Interviewer: What is the target, and where is its site?

Designer: It is a SPOR domain-containing protein from Betaproteobacteria, possibly just one domain of it. The site combines helices, strands and loops.

Interviewer: The target sequence is: MAPPAPAPESREAEAGAKGLESRFSAGLALLEATSGPRYVVQLMMTDARDPAYIQAYLAEATRTLRPEDLFLYPSGSGDSPKVGVLYGAFQTRKEATEAMAALPANLRQFRPYVRAVESVRNDLRRRTPA

The starting binder, a nanobody numbered sequentially along its chain, is: QVQLQESGGGLVQAGGSLRLTCALSERISSVDTMGWFRQPPGKEREFVASLVVSVGYKHYTDSVKGRFTISRDNAENTLYLQMNSLKTEDTAVYYCAASNYGLTRKSENYDYWGQGTQVTVSS

Predicted structure:
Amino acid sequence: MAPPAPAPESREAEAGAKGLESRFSAGLALLEATSGPRYVVQLMMTDARDPAYIQAYLAEATRTLRPEDLFLYPSGSGDSPKVGVLYGAFQTRKEATEAMAALPANLRQFRPYVRAVESVRNDLRRRTPA
Amino acid sequence: QVQLQESGGGLVQAGGSLRLTCALSERISSVDTMGWFRQPPGKEREFVASLVVSVGYKHYTDSVKGRFTISRDNAENTLYLQMNSLKTEDTAVYYCAASNYGLTRKSENYDYWGQGTQVTVSS
Repeated sequence: MAPPAPAPESREAEAGAKGLESRFSAGLALLEATSGPRYVVQLMMTDARDPAYIQAYLAEATRTLRPEDLFLYPSGSGDSPKVGVLYGAFQTRKEATEAMAALPANLRQFRPYVRAVESVRNDLRRRTPA
Repeated sequence: QVQLQESGGGLVQAGGSLRLTCALSERISSVDTMGWFRQPPGKEREFVASLVVSVGYKHYTDSVKGRFTISRDNAENTLYLQMNSLKTEDTAVYYCAASNYGLTRKSENYDYWGQGTQVTVSS
């Protein structure tokens, strides 16, 4: 659409919404894979009930990181639901550590750390029914 | 014990619509994911759609994307599956399921299951 193309806000909102769904789908694929990467970098964890904040975080992160290297997953309990943001998919802890050390300063503000993919899988199970 | 009860199945012509309903007999604060599975005649049960309660994330198997919509009425603890543009290959027993797993398509990660409701799509 030549004049005007979708307003910058509308285009960003659409991209953000597709970004969230895309990144949850990527997280599902990563966490349910039977084989594959063993380590990721946890970038941050935030309130699941604020999707606008998560969208803004992903938009900022993708200024320097590839969108396909970011993953979302749900965490926390029903009374304190969270969303985690993961970066990268690495075979070794060393690779993940090096990738984390190379992050730009704005992405280090939530004190990222390396995690085994299996540890993230454990977060998906909040509790066992009695 | 948590009970899941499906309803809304039936016989419908191809191109038609049905809405399946899944009611929980008890409210469960620990349920993180709700989903629909189906078992076509002579085949194993397969994933159809899921809803992650905390974030509202919905995921669909490719064959139903754009035709089926999963949704939830939190006040009534009810899960829905709106099925539009039905095809004969959608014929199956449809099962509602719930899970304490936060994000999954795998049936072994679902803890609670309904008895199923038959959907038959005729040509």

Designer: All structures and binding outcomes here are computed, not measured. Each substitution is in the binder and is compared with the best design so far.

Interviewer: Would R105Y hurt how this binder sticks to the target?

Designer: Yes, it's predicted to hurt badly. Arg105, in CDR3, rests on the target's Leu28 and holds its Glu32 through a salt bridge and a backbone hydrogen bond. The variant has no reliable pose, plausibly because tyrosine lacks the charge.

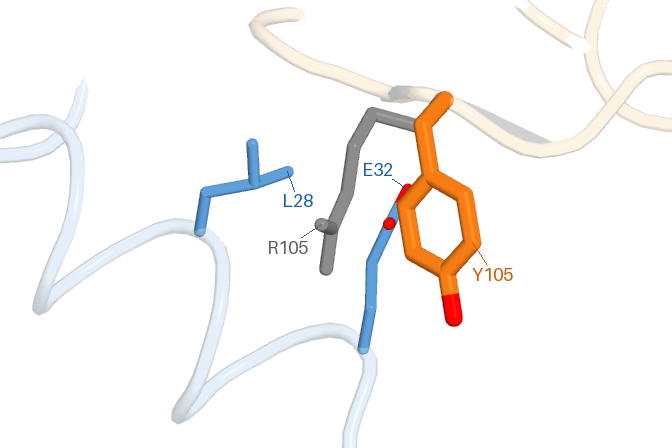
R105Y overlaid on the earlier pose near Leu28 and Glu32, with the old side chain gray, the new one orange and target residues blue. Dashes in these pictures mark polar contacts in a single prediction; the text counts only contacts that most of the models share.

Interviewer: Does the D32N variant hold on more tightly?

Designer: Seemingly not; its predicted grip loosens. The binder's Asp32, in CDR1, forms a salt bridge with the target's Arg126. Asparagine is similar in shape but neutral, which may explain why its placement is uncertain.

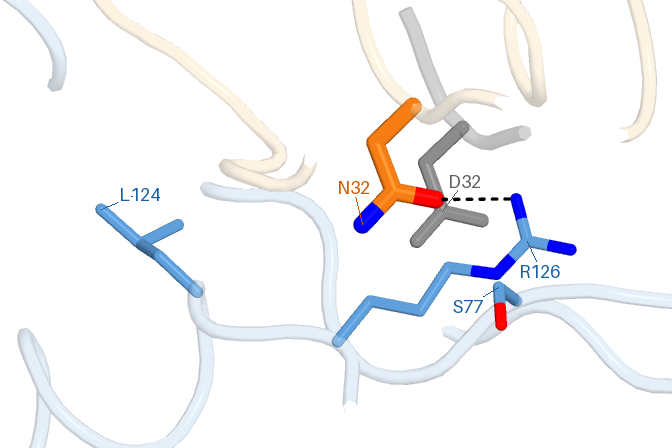
D32N with the target's Ser77, Leu124 and Arg126.

Interviewer: Gain, loss or no change from N100D/Y112I?

Designer: A predicted loss. In CDR3, Asn100 only grazes the target's Leu124, Arg125, Arg126 and Thr128, while Tyr112 makes no lasting contact. No dependable pose emerges, and neither substitution can be singled out.

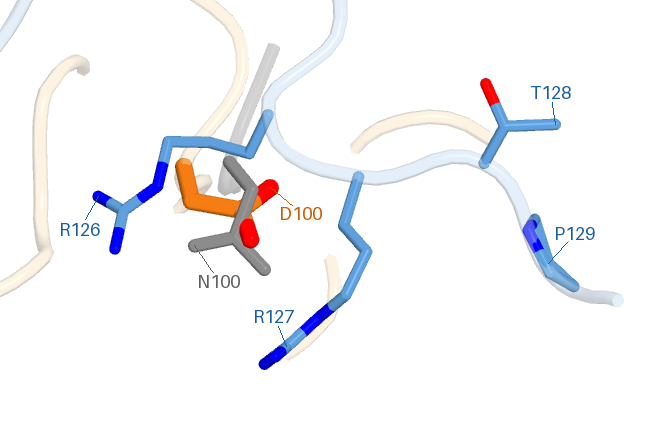
N100D beside target residues Arg126 to Pro129.

Interviewer: Should I expect L103D to leave binding intact, or change it?

Designer: Expect a change for the worse. Leu103, in CDR3, nestles against the target's Leu28, Pro74 and Leu124. Burying a charge in that greasy patch is probably costly, and the variant finds no convincing fit.

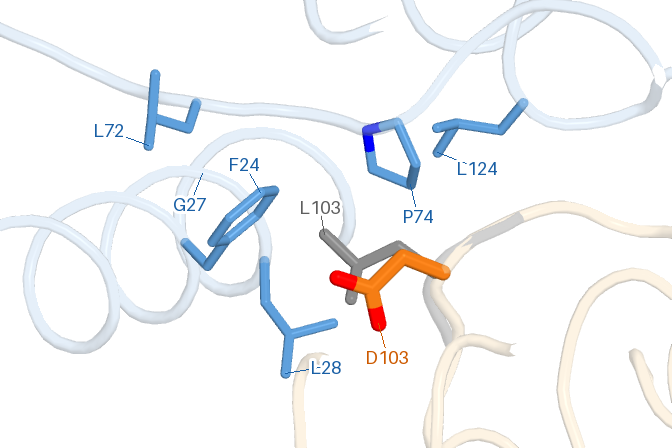
L103D overlaid on the earlier pose, among the target's Leu28, Pro74 and Leu124.

Interviewer: Does Y101V cost us anything?

Designer: Yes, some predicted binding is lost. Tyr101, in CDR3, lies against the target's Leu124, whereas valine touches Arg125 instead. The smaller side chain seems a poor replacement for the ring's broad surface.

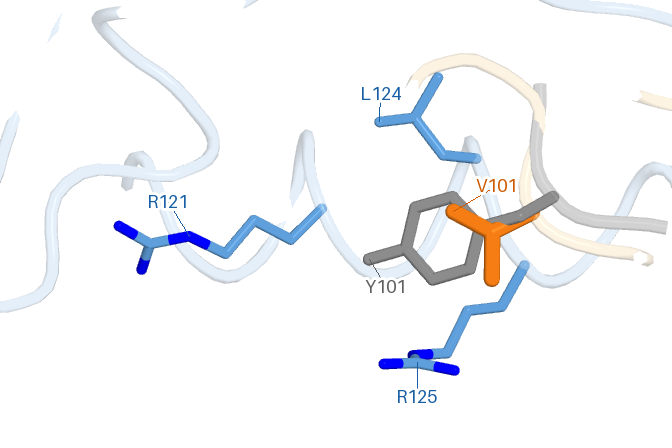
Y101V with the target's Arg121, Leu124 and Arg125.

Interviewer: Characterise the effect of N100A.

Designer: Unfavourable: modelled binding suffers, and the pose becomes doubtful. Asn100's faint contacts with the target don't explain this. It may help shape CDR3.

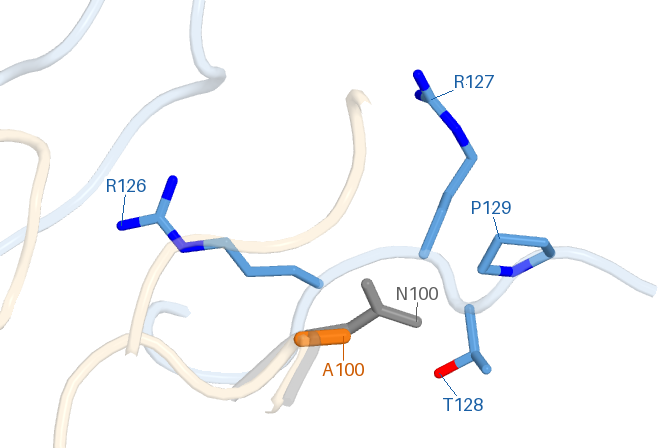
N100A beside target residues Arg126 to Pro129.

Interviewer: Would V52M hurt binding?

Designer: Yes, it's predicted to hurt a great deal. Val52, in CDR2, sits against the target's Pro74. The longer methionine yields no trustworthy pose, perhaps for lack of room.

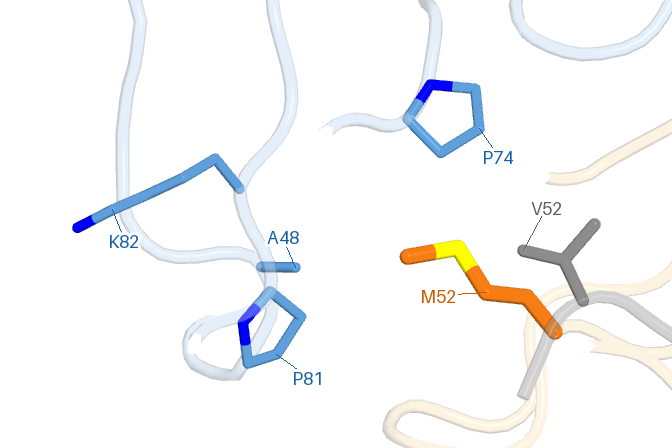
V52M near the target's Ala48, Pro74 and Pro81.

Interviewer: Does Y57R/Y101D give a tighter hold?

Designer: Seemingly not; the computed grip loosens sharply. Tyr57, in CDR2, covers the target's Glu21, Phe24 and Ser25, and Tyr101 meets its Leu124. Trading both rings for charges probably sacrifices packing, but the pose is unresolved and I can't divide the blame.

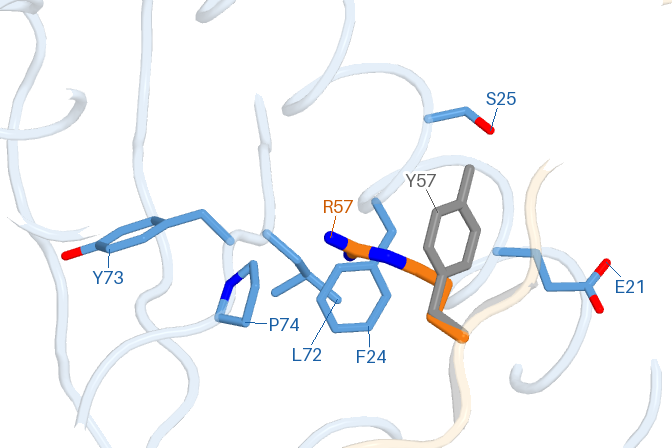
Y57R overlaid on the earlier pose, by the target's Glu21, Phe24 and Ser25.

Interviewer: Gain, loss or no change from G102V?

Designer: Loss, by prediction. Gly102, in CDR3, makes a backbone-to-backbone hydrogen bond with the target's Leu124. Valine leaves the docking uncertain; its bulk may obstruct that close approach.

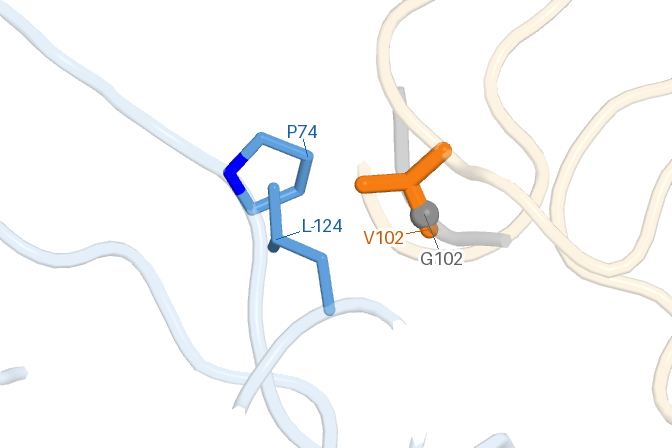
G102V with the target's Pro74 and Leu124.

Interviewer: Should Y57F leave binding intact, or change it?

Designer: It should change it for the better. Phenylalanine keeps tyrosine's contacts with the target's Glu21, Phe24 and Ser25, so the contacts alone don't explain the gain. Perhaps the hydroxyl is costly to shield from water. Y57F carries forward into the best design so far.

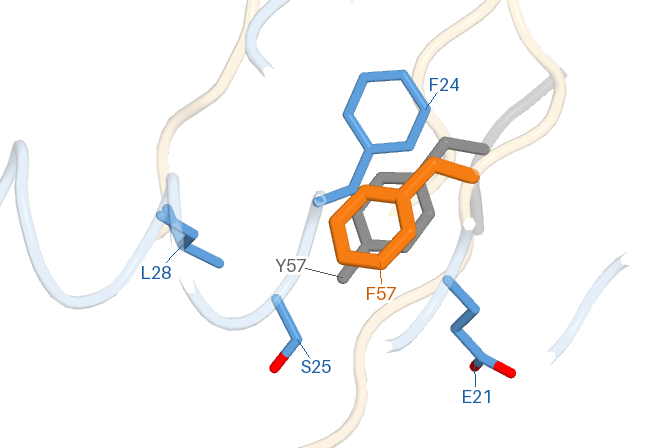
Y57F with the target's Glu21, Phe24, Ser25 and Leu28.

Interviewer: With Phe57 in place, does R105Y cost us anything?

Designer: Yes, predicted binding falls steeply. Again the binder gives up Arg105's salt bridge to the target's Glu32, with no replacement charge, and no credible pose appears.

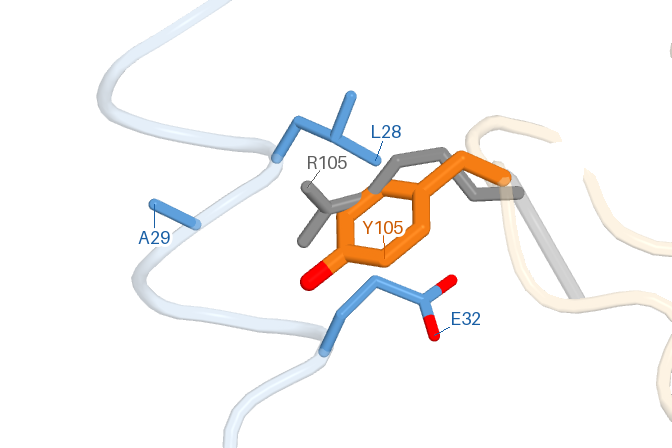
R105Y near the target's Leu28, Ala29 and Glu32.

Interviewer: Characterise the effect of V55I/K106P.

Designer: Strongly unfavourable in the prediction. Val55, in CDR2, touches the target's Phe24 and Ala48, and Lys106, in CDR3, leans on its Glu32. Isoleucine might crowd its neighbours, or proline might distort the loop. With both changed and no settled pose, I can't say which.

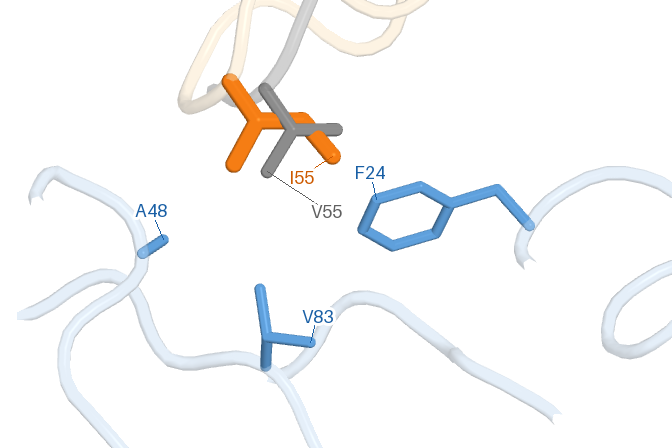
V55I with the target's Phe24, Ala48 and Val83.

Interviewer: Would R105Y/N109R hurt binding?

Designer: No, it should help, actually. Tyr105 lies against the target's Leu28 and Glu32. Nearby in CDR3, Asn109 has no stable contact, but Arg109 forms a salt bridge with Glu32, despite approaching the target's positive Arg125. Since R105Y alone does badly on this same background, Arg109 appears to rescue it by taking over the charge pairing. N109R isn't tried alone, so tyrosine's own contribution is unknown. Both substitutions carry forward.

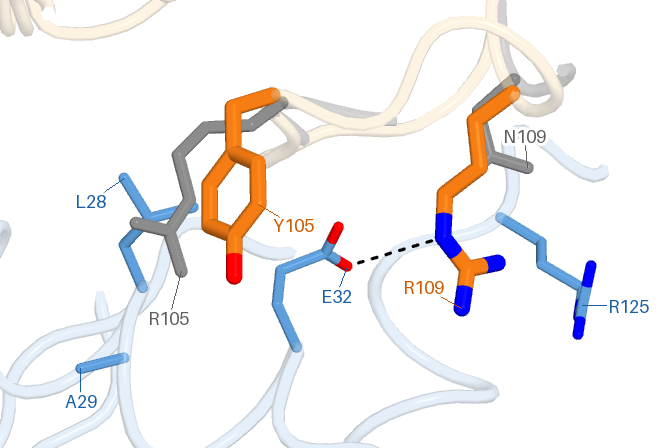
R105Y/N109R with the target's Leu28, Glu32 and Arg125.

Interviewer: Does the F57Y/Y101F variant hold on more tightly?

Designer: Seemingly not; its modelled grip is far looser, with no clear pose. F57Y restores the hydroxyl by the target's Glu21, Phe24 and Ser25, undoing an earlier gain. Tyr101 now rests on the target's Leu124 and Arg125 and hydrogen-bonds to the backbone of its Arg121, a bond phenylalanine presumably can't keep. Either change could contribute.

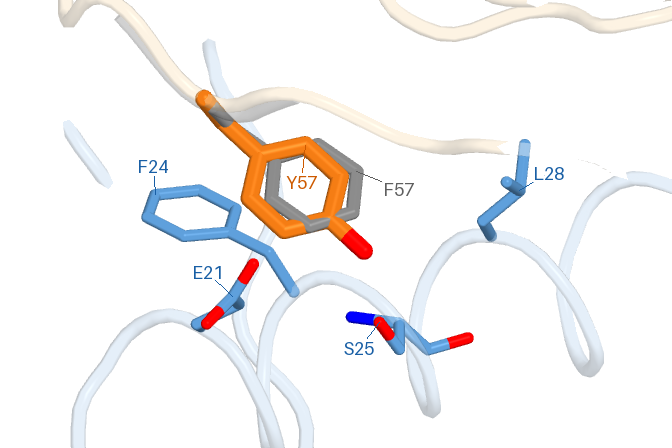
F57Y overlaid on the earlier pose, by the target's Glu21, Phe24 and Ser25.

Interviewer: Gain, loss or no change from K106R?

Designer: Essentially no predicted change. Like lysine, arginine touches the target's Glu32 and hydrogen-bonds to its backbone. It adds a salt bridge, which may bring little because the binder's Arg109 already pairs with that charge. Lys106 stays.

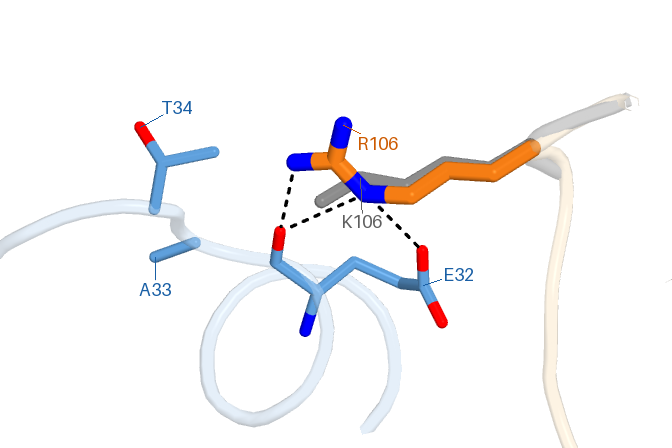
K106R with the target's Glu32, Ala33 and Thr34.

Interviewer: Should I expect F57P to leave binding intact, or change it?

Designer: Expect it to get much worse. Phe57 spreads across the target's Glu21, Phe24 and Ser25. Proline has no aromatic face and restricts the backbone, either of which could explain why no firm pose emerges.

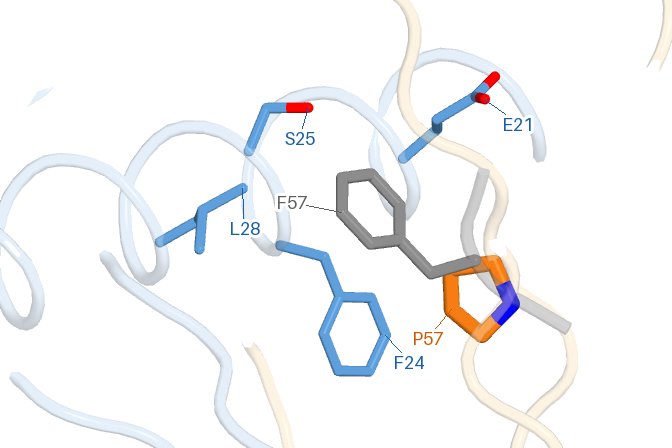
F57P with the target's Glu21, Phe24, Ser25 and Leu28.

Interviewer: Which design is best overall?

Designer: The one carrying Y57F/R105Y/N109R. Its predicted binding is far better than the starting design's, though the modelled interface is only moderately confident.

Its sequence is: QVQLQESGGGLVQAGGSLRLTCALSERISSVDTMGWFRQPPGKEREFVASLVVSVGFKHYTDSVKGRFTISRDNAENTLYLQMNSLKTEDTAVYYCAASNYGLTYKSERYDYWGQGTQVTVSS

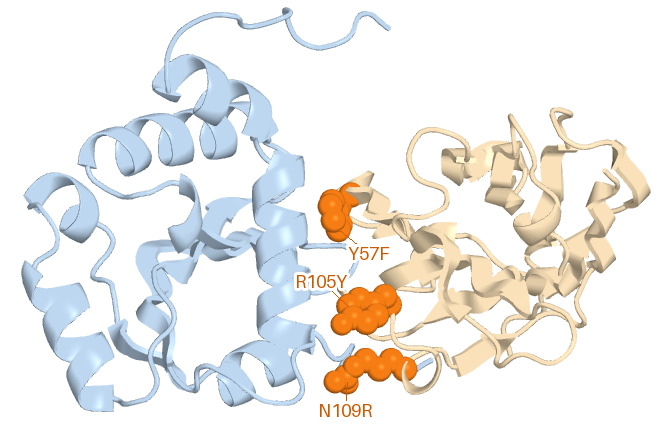
The whole final complex, with the target pale blue, the binder pale orange and the side chains that differ from the start as orange spheres.

Interviewer: What does this target want from a binder?

Designer: The predictions favour a snug hydrophobic centre flanked by charge pairs. In the centre, they favour the binder's Leu103 against the target's Leu28, Pro74 and Leu124, a compact Val52 against Pro74, and Phe57 over Phe24. On one flank, the target's Glu32 wants a positive partner, supplied by Arg105 or, alongside Tyr105, by Arg109. Lysine and arginine serve about equally at binder position 106. On the other flank, the target's Arg126 wants an acidic partner, the binder's Asp32.

They also favour keeping the binder's Asn100, Tyr101 and Gly102, which in the best model hydrogen-bond to the target's backbone at Arg126, Arg121 and Leu124 respectively. They argue against a charge at binder position 103, extra bulk at 52 or 102, a small side chain at 101, proline at 57, and removing either salt bridge without replacing it.